Student: What is the starting design, and how does it sit on its target, a bacterial DUF411 domain-containing protein?

The target sequence is MNTDRRRMLLLVAAALLAPTAARAATRPLVTVYKDPSCACCGAWADHIAKAGFSMTIVEEPRMNAIKVRFGIPSALWSCHTAEVENYLLEGHVPATALIRLLAARPSVRGIAVAGMPVGSPGMDVAGMEPETYDVMAFGSATPSLFMRFRSASPIPN

The starting binder is MSEEEKKVLIALLYSILKAREKPYEEIYKETEEKPTEENQDKLMAYFKNSGDIVPLIKEIFAQ

Backbone model:
Amino acid sequence: MNTDRRRMLLLVAAALLAPTAARAATRPLVTVYKDPSCACCGAWADHIAKAGFSMTIVEEPRMNAIKVRFGIPSALWSCHTAEVENYLLEGHVPATALIRLLAARPSVRGIAVAGMPVGSPGMDVAGMEPETYDVMAFGSATPSLFMRFRSASPIPN
Amino acid sequence: MSEEEKKVLIALLYSILKAREKPYEEIYKETEEKPTEENQDKLMAYFKNSGDIVPLIKEIFAQ
Repeated sequence: MNTDRRRMLLLVAAALLAPTAARAATRPLVTVYKDPSCACCGAWADHIAKAGFSMTIVEEPRMNAIKVRFGIPSALWSCHTAEVENYLLEGHVPATALIRLLAARPSVRGIAVAGMPVGSPGMDVAGMEPETYDVMAFGSATPSLFMRFRSASPIPN
Repeated sequence: MSEEEKKVLIALLYSILKAREKPYEEIYKETEEKPTEENQDKLMAYFKNSGDIVPLIKEIFAQ
């Protein structure tokens, strides 16, 4: 009886200590504002979707008004703007940078890739040399380097 | 189109993208100094026009 009771208690305790299966994290919705005819913006959205994010496209004929309303520094402007939770993404931000942003959750307004660097997501072309470009954090102070990339691959800062 | 012809056309389109780099920097500087709606519209038009070159290159590769 005591031996069976000890075995029963140990089995119950082991069952209570068994790890619950971690639910697979679902990635948040990314809302993209783009000019209706922006093809590279659409290709960027596809890149982010392949990383497991849900995407909604909002076609916007006055992209400058969106960027002014969001307070995005003009030095960081690109062809499209996106929202994800409480963050802004400006331009061809790689999915790796977005994932790091959401994991670290720094106290910034968002991250940006200024312009449209060749080789950034949505600007990748076979046979062309990719540029090295910066992902900049903005909105808490002077914009600061968040990550550096060549193509869609991060490189040391 | 032959593979050699595709390579030449893509190199020309890449050269156009690179040549636009300096006017882009000038438009950015002007917009930062004077963030008027006109300057912001010039910057957005530049992005739209430059972004259209990439789909053209991709179409050429698909032929």

Tutor: It is a 63-residue minibinder that meets the target with two helices. The first lies against the target's Ala75, Gly115 and Met128. The second covers Trp77 and Cys79 and runs on toward Val125. All structures and outcomes here are computed, and none is measured.

Student: Take the best design so far as the reference. What happens with the binder mutations Thr31 to Ile and Val54 to Arg?

Tutor: Thr31 grazes the target's Ser74, and Val54 rests on its Met123 and Val125. The mutant ranks lower and has no reliable pose. A long, charged arginine may suit that nonpolar patch poorly, but either mutation could be responsible.

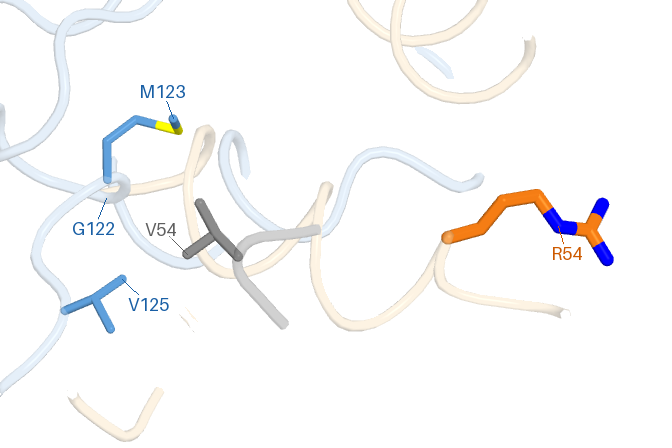
Val54 to Arg, overlaid on the earlier pose, with the old side chain gray, the new one orange and the target's Gly122, Met123 and Val125 blue. Dashes in these pictures mark polar contacts in a single prediction; the discussion ignores those that don't recur across predictions.

Student: What about Met44 to His with Lys48 to Arg?

Tutor: Met44 lies among the target's Met63, Asn64, Lys67, Trp77 and Cys79, while Lys48 hydrogen-bonds to its Ser37. The predicted effect is negative, and the placement is too uncertain to read contacts from. Perhaps a polar ring cannot fill the space as flexible methionine does.

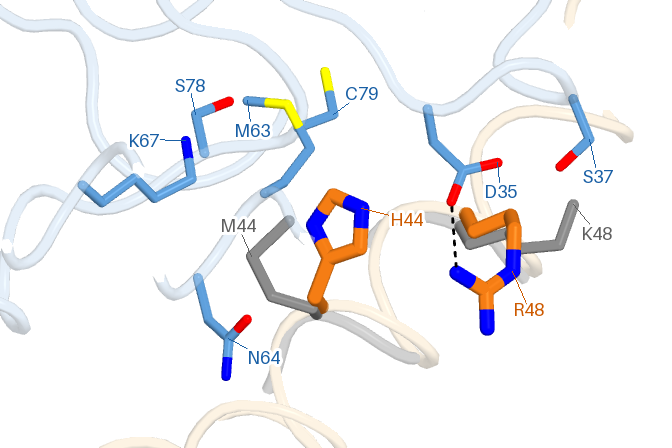
Met44 to His and Lys48 to Arg, with the target's Ser37, Met63, Asn64 and Cys79.

Student: And Gln40 to Glu with Met44 to Gln?

Tutor: Both original residues touch the target's Trp77. Predicted binding is weaker, again without a dependable pose. Glutamine is about as long as methionine, so its polarity may be the trouble, although the new charge at position 40 could also matter.

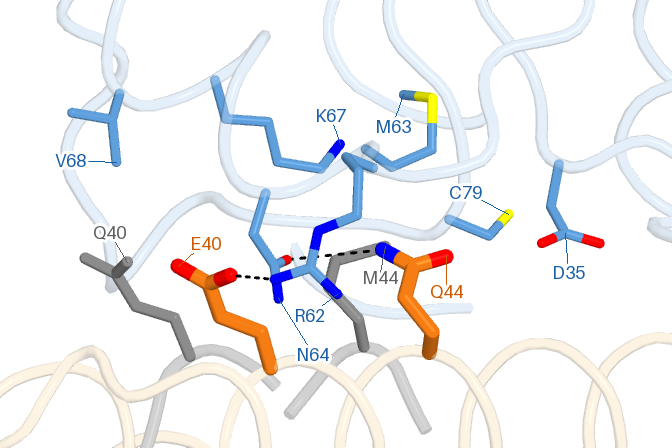
Met44 to Gln and Gln40 to Glu, with the target's Met63, Asn64, Lys67 and Cys79.

Student: What does Tyr28 to Lys do?

Tutor: Tyr28 leans on the target's Ala75 and hydrogen-bonds to the backbone of its Trp77. This mutant ranks higher and becomes the reference. Lysine keeps the Ala75 contact but loses the hydrogen bond, so the contacts don't explain the gain. A flexible chain may simply fit more easily than the ring.

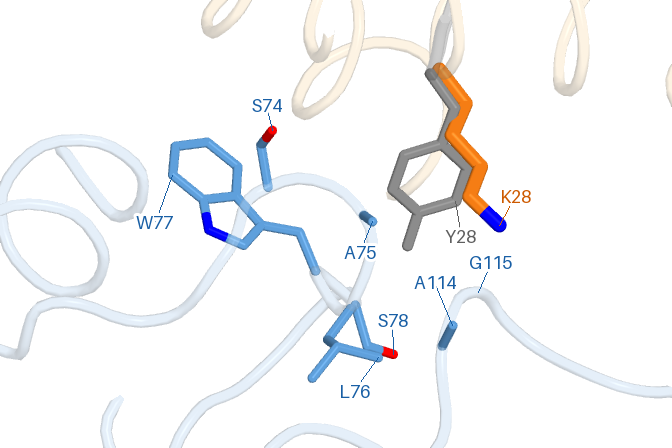
Tyr28 to Lys, with the target's Ala75, Trp77 and Gly115.

Student: Suppose Gln40 to Glu comes alone.

Tutor: Gln40 sits against the target's Trp77. The predicted effect is neutral, so glutamine stays. Glutamate keeps that contact and also meets the target's Asn64, forming a hydrogen bond. This points to Met44 to Gln as the likelier cause of the earlier loss, though the reference has since changed.

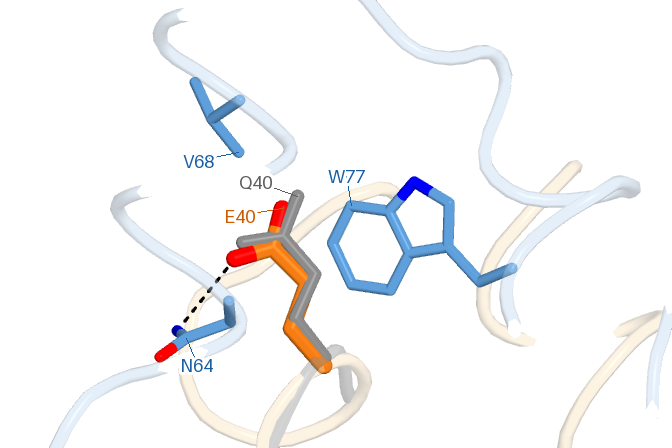
Gln40 to Glu, with the target's Asn64, Val68 and Trp77.

Student: How about Tyr14 to Gln with Phe61 to Lys?

Tutor: In the reference, Tyr14 contacts the target's Met128 and Phe61 its Ala126. Predicted binding is stronger, and both mutations carry forward. Those contacts persist, and Gln14 adds a hydrogen bond to the Ala126 backbone, while the binder's Pro55 leaves the target's Cys40. The new bond may help, or lysine may suit the interface edge, but the pair doesn't separate these.

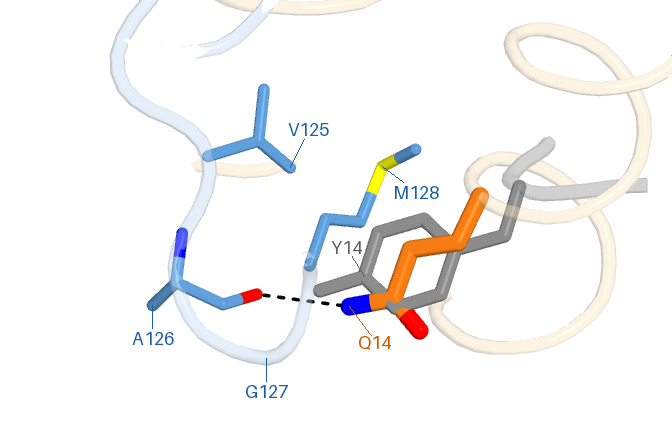
Tyr14 to Gln, with the target's Val125, Ala126, Gly127 and Met128.

Student: What comes of Gly51 to Ala with Val54 to Asn?

Tutor: Gly51 only brushes the target's Cys40 and Met116, and Val54 covers its Met123 and Val125. The mutant ranks about level, so the reference stands. Ala51 meets the target's Cys38 and Cys40. Asn54 keeps Val125 but trades Met123 for a hydrogen bond to the target's Gly122 backbone, and the binder's Asp52 bonds to the target's Ala39 backbone. These gains may just offset lost nonpolar contact.

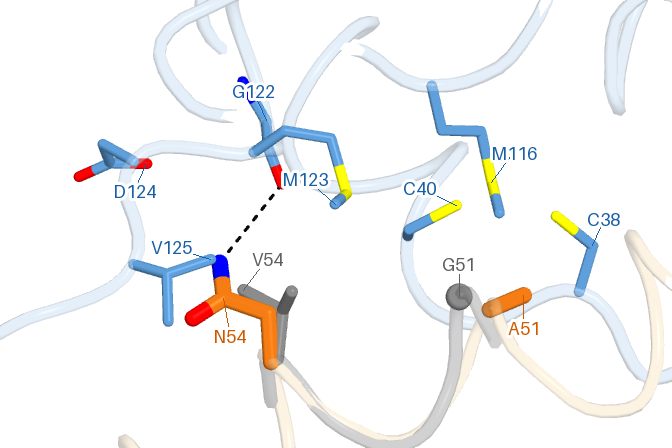
Val54 to Asn and Gly51 to Ala, with the target's Cys38, Cys40, Gly122 and Val125.

Student: And Tyr24 to Leu?

Tutor: Tyr24 lies against the target's Gly115 and hydrogen-bonds to its backbone. The predicted effect is negative. Leucine finds no lasting contact, and the binder's Lys28 loses the target's Ala75. Glycine leaves the backbone accessible, and leucine probably lacks the reach to use it.

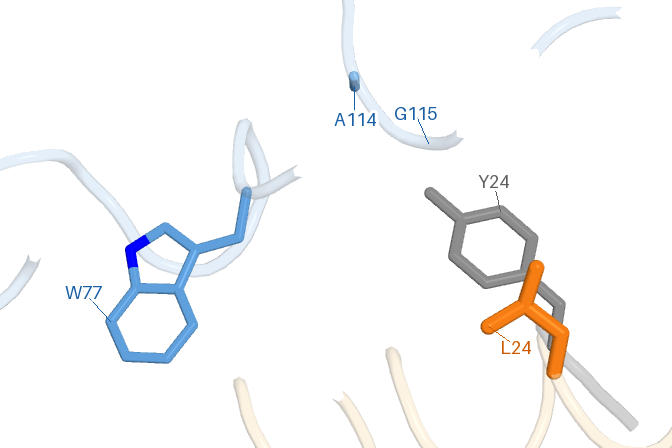
Tyr24 to Leu, with the target's Trp77, Ala114 and Gly115.

Student: What about Gln14 to Leu?

Tutor: Gln14 touches the target's Met128 and bonds to its Ala126 backbone. Predicted binding is essentially unchanged, and glutamine stays. Leucine keeps only Met128, suggesting that the hydrogen bond is dispensable. Other shifts may compensate: the binder's Asp52 and Pro55 pick up the target's Ala39 and Cys40, and the binder's Glu21 is no longer near the like-charged target Glu131.

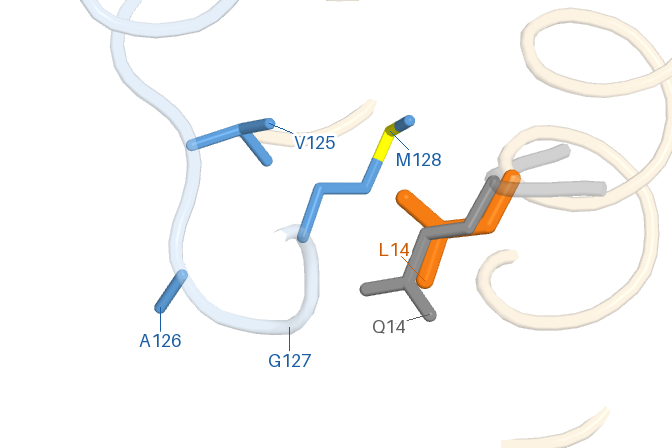
Gln14 to Leu, with the target's Ala126 and Met128.

Student: How does Leu17 to Met with Tyr24 to Phe fare?

Tutor: Leu17 rests on the target's Met128, and Tyr24 holds its Gly115. This pair ranks lower. Met17 reaches both Met128 and the target's Val125. Phe24 still touches Gly115 but cannot make the hydrogen bond, and the binder's Lys28 again loses the target's Ala75. Both replacements of Tyr24 suggest that its hydroxyl matters, though Met17 may contribute here.

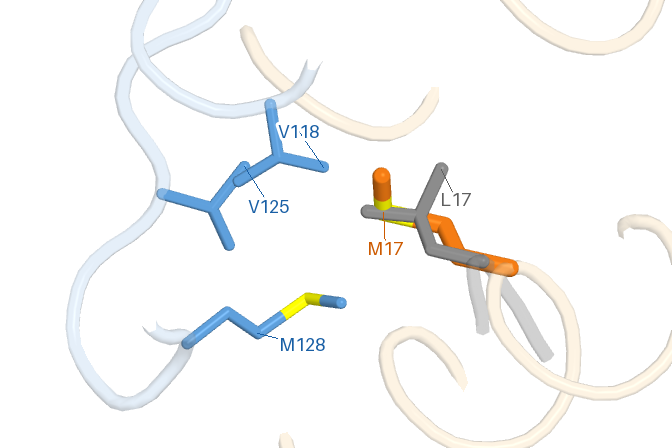
Leu17 to Met, with the target's Val118, Val125 and Met128.

Student: And Glu37 to Arg with Phe47 to Glu?

Tutor: Glu37 forms a salt bridge with the target's Arg62. Phe47 nestles among its Trp77, Ser78, Cys79, Gly115 and Met116. Predicted binding is far weaker, and no trustworthy pose emerges. Both mutations plausibly hurt, one by facing arginine with arginine, the other by putting a charge in a largely nonpolar pocket.

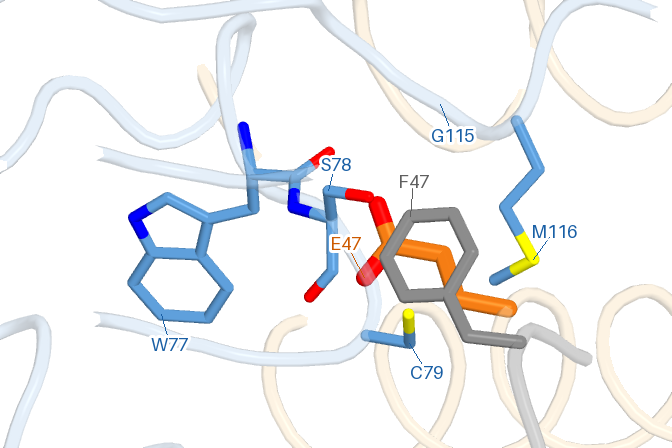
Phe47 to Glu, with the target's Trp77, Cys79 and Met116.

Student: What happens with Met44 to Ser and Lys48 to Ser?

Tutor: Met44 occupies its site by the target's Met63, Trp77 and Cys79, and in this reference Lys48 makes a salt bridge with the target's Asp35. The mutant ranks lower. Ser44 hydrogen-bonds to the target's Asn64 backbone and Ser48 to Asp35, and the binder's Gly51 gains a backbone bond with the target's Cys40. These apparently cannot replace the longer side chains' packing and charge pairing.

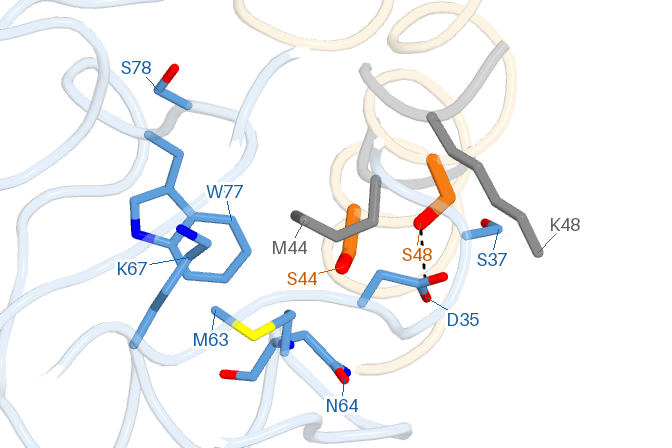
Met44 to Ser and Lys48 to Ser, with the target's Asp35, Met63, Asn64 and Trp77.

Student: What about Glu32 to Asp with Glu37 to His?

Tutor: Glu32 touches the target's Ala75, and Glu37 pairs with its Arg62. Here the predicted effect is negative. Asp32 keeps its contact and adds hydrogen bonds to the target's Ser74 and Ala75 backbone, whereas His37 merely skims the target's Asn64. The lost salt bridge is the likelier cost, although it isn't isolated.

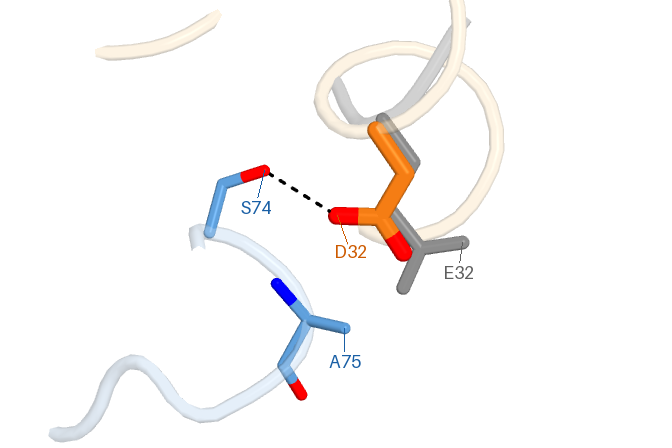
Glu32 to Asp, with the target's Ser74 and Ala75.

Student: And Glu32 to Tyr with Lys61 to Ile?

Tutor: The old residues lie against the target's Ala75 and Ala126, respectively. The ranking hardly moves, and neither mutation is kept. Tyr32 only grazes the target's Ser74 and Ala75, and Ile61 scarcely reaches Ala126, so both original contacts seem to contribute little.

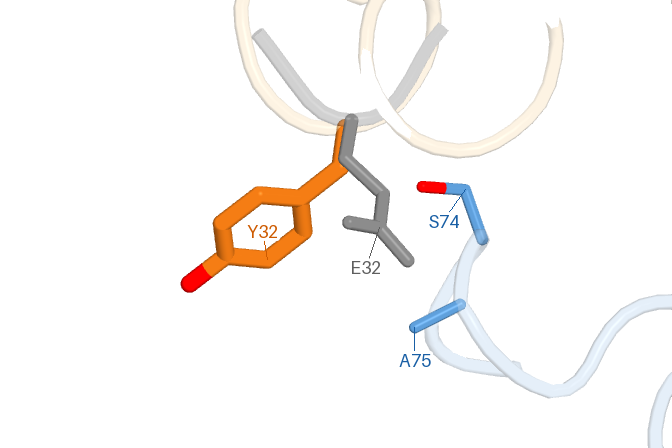
Glu32 to Tyr, with the target's Ser74 and Ala75.

Student: What do Phe47 to Tyr and Ile57 to Val do?

Tutor: Phe47 fills the pocket by the target's Trp77, and Ile57 touches its Val125. The mutant ranks far lower. Both new residues keep those contacts, and Tyr47 adds a hydrogen bond to the Trp77 backbone. However, the binder's Tyr24 loses the target's Gly115 entirely, and the binder's Glu21 moves from the target's Glu131. The extra hydroxyl may shift the first helix, though the smaller Val57 could share the blame.

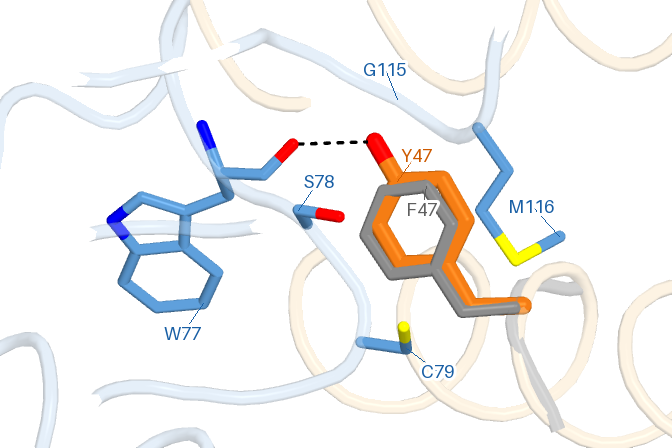
Phe47 to Tyr, with the target's Trp77, Ser78, Cys79 and Gly115.

Student: How about Gln14 to Phe with Pro55 to Ala?

Tutor: Gln14 contacts the target's Ala126 and Met128, and Pro55 rests on its Ala39. Predicted binding is far stronger, making this the reference. Phe14 gives up the hydrogen bond and spreads across the target's Val125, Gly127 and Met128, while Ala55 hardly reaches Ala39. The binder's Ser50 meets the target's Met116, its Lys61 bonds to the Ala126 backbone, and its Lys48 loses the salt bridge to the target's Asp35.

Broader coverage of the loop around Met128 may explain the gain. But the starting Tyr14 is aromatic too and touches only Met128, so not every ring sits this way, and removing a proline from the helix could matter as much.

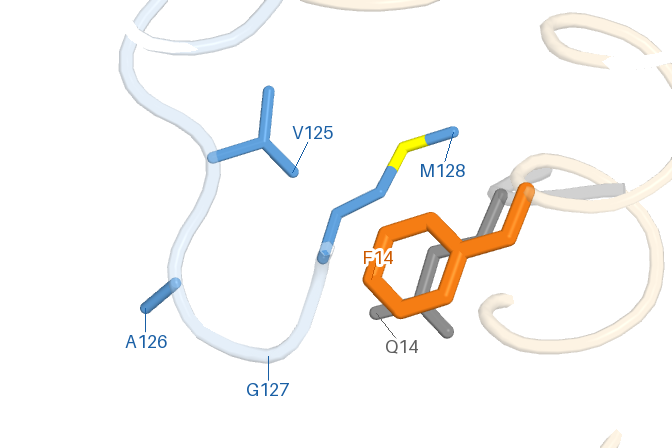
Gln14 to Phe, with the target's Val125, Gly127 and Met128.

Student: What follows from Asp41 to Glu with Ala55 to Met?

Tutor: Asp41 hydrogen-bonds to the target's Asn64, and Ala55 brushes its Ala39. The predicted effect is neutral, leaving the reference in place. Glu41 has only a faint contact with Asn64, while Met55 settles against Ala39. The changes may cancel, or both may be minor.

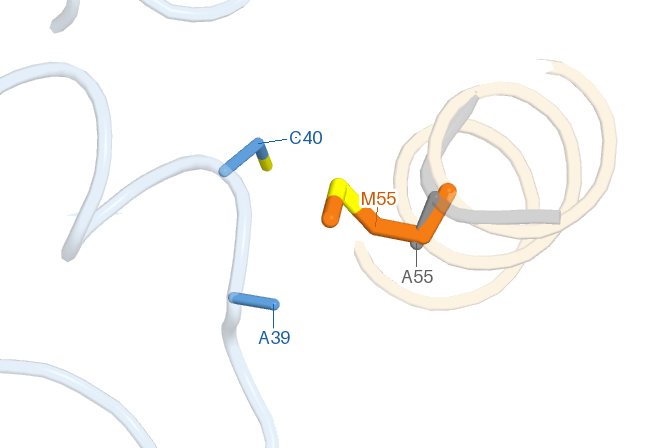
Ala55 to Met, with the target's Ala39 and Cys40.

Student: And Asp41 to Lys with Phe47 to Trp?

Tutor: Asp41 bonds to the target's Asn64, and Phe47 sits by its Trp77. The predicted effect is strongly negative. Lys41 lands near the target's Arg62, another positive charge. Trp47 touches the same residues as phenylalanine, but the binder's Tyr24 and Ser50 lose the target's Gly115 and Met116. Repulsion and an oversized ring could both push the surfaces apart.

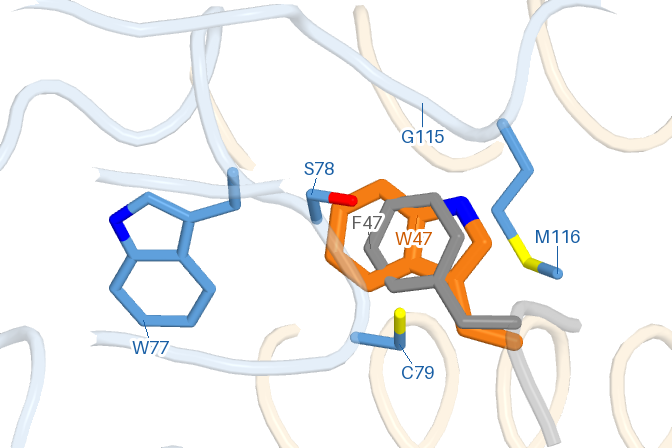
Phe47 to Trp, with the target's Trp77, Cys79, Gly115 and Met116.

Student: Which design ranks highest overall?

Tutor: The one that differs from the start by Tyr14 to Phe, Tyr28 to Lys, Pro55 to Ala and Phe61 to Lys. It ranks far higher than the start, and its interface is predicted with confidence.

Its sequence is MSEEEKKVLIALLFSILKAREKPYEEIKKETEEKPTEENQDKLMAYFKNSGDIVALIKEIKAQ

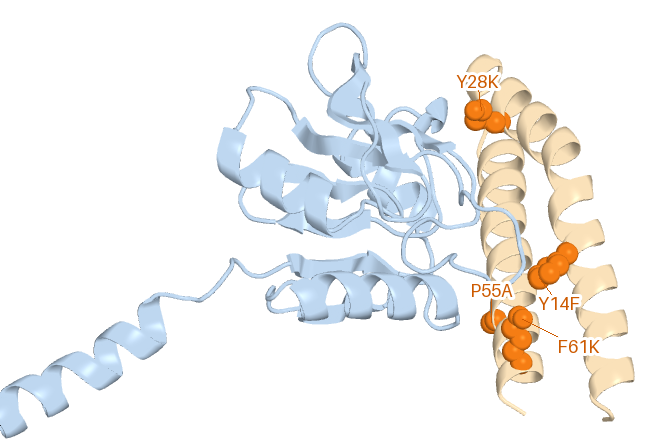
The final complex, with the target pale blue, the binder pale orange and side chains that differ from the start as orange spheres.

Student: So what does this target want from a binder?

Tutor: The predictions favor a closely fitted nonpolar center, with the binder's Phe47 and Met44 against the target's Trp77 and Cys79, and the binder's Tyr24 bonding to the target's Gly115 backbone. Around that, they favor lysine over tyrosine at binder position 28, glutamate at 37 facing the target's Arg62, and phenylalanine at 14 on the target's Met128 loop, together with a replacement for proline at 55. Binder positions 32, 40 and 61 look more tolerant.

Much of the evidence comes from paired mutations, but it argues against polar residues at 44, a charge or larger ring at 47, losing the tyrosine at 24, and positive charges near the target's Arg62. Extra hydrogen bonds do not reliably strengthen predicted binding, especially when packing is lost to make them.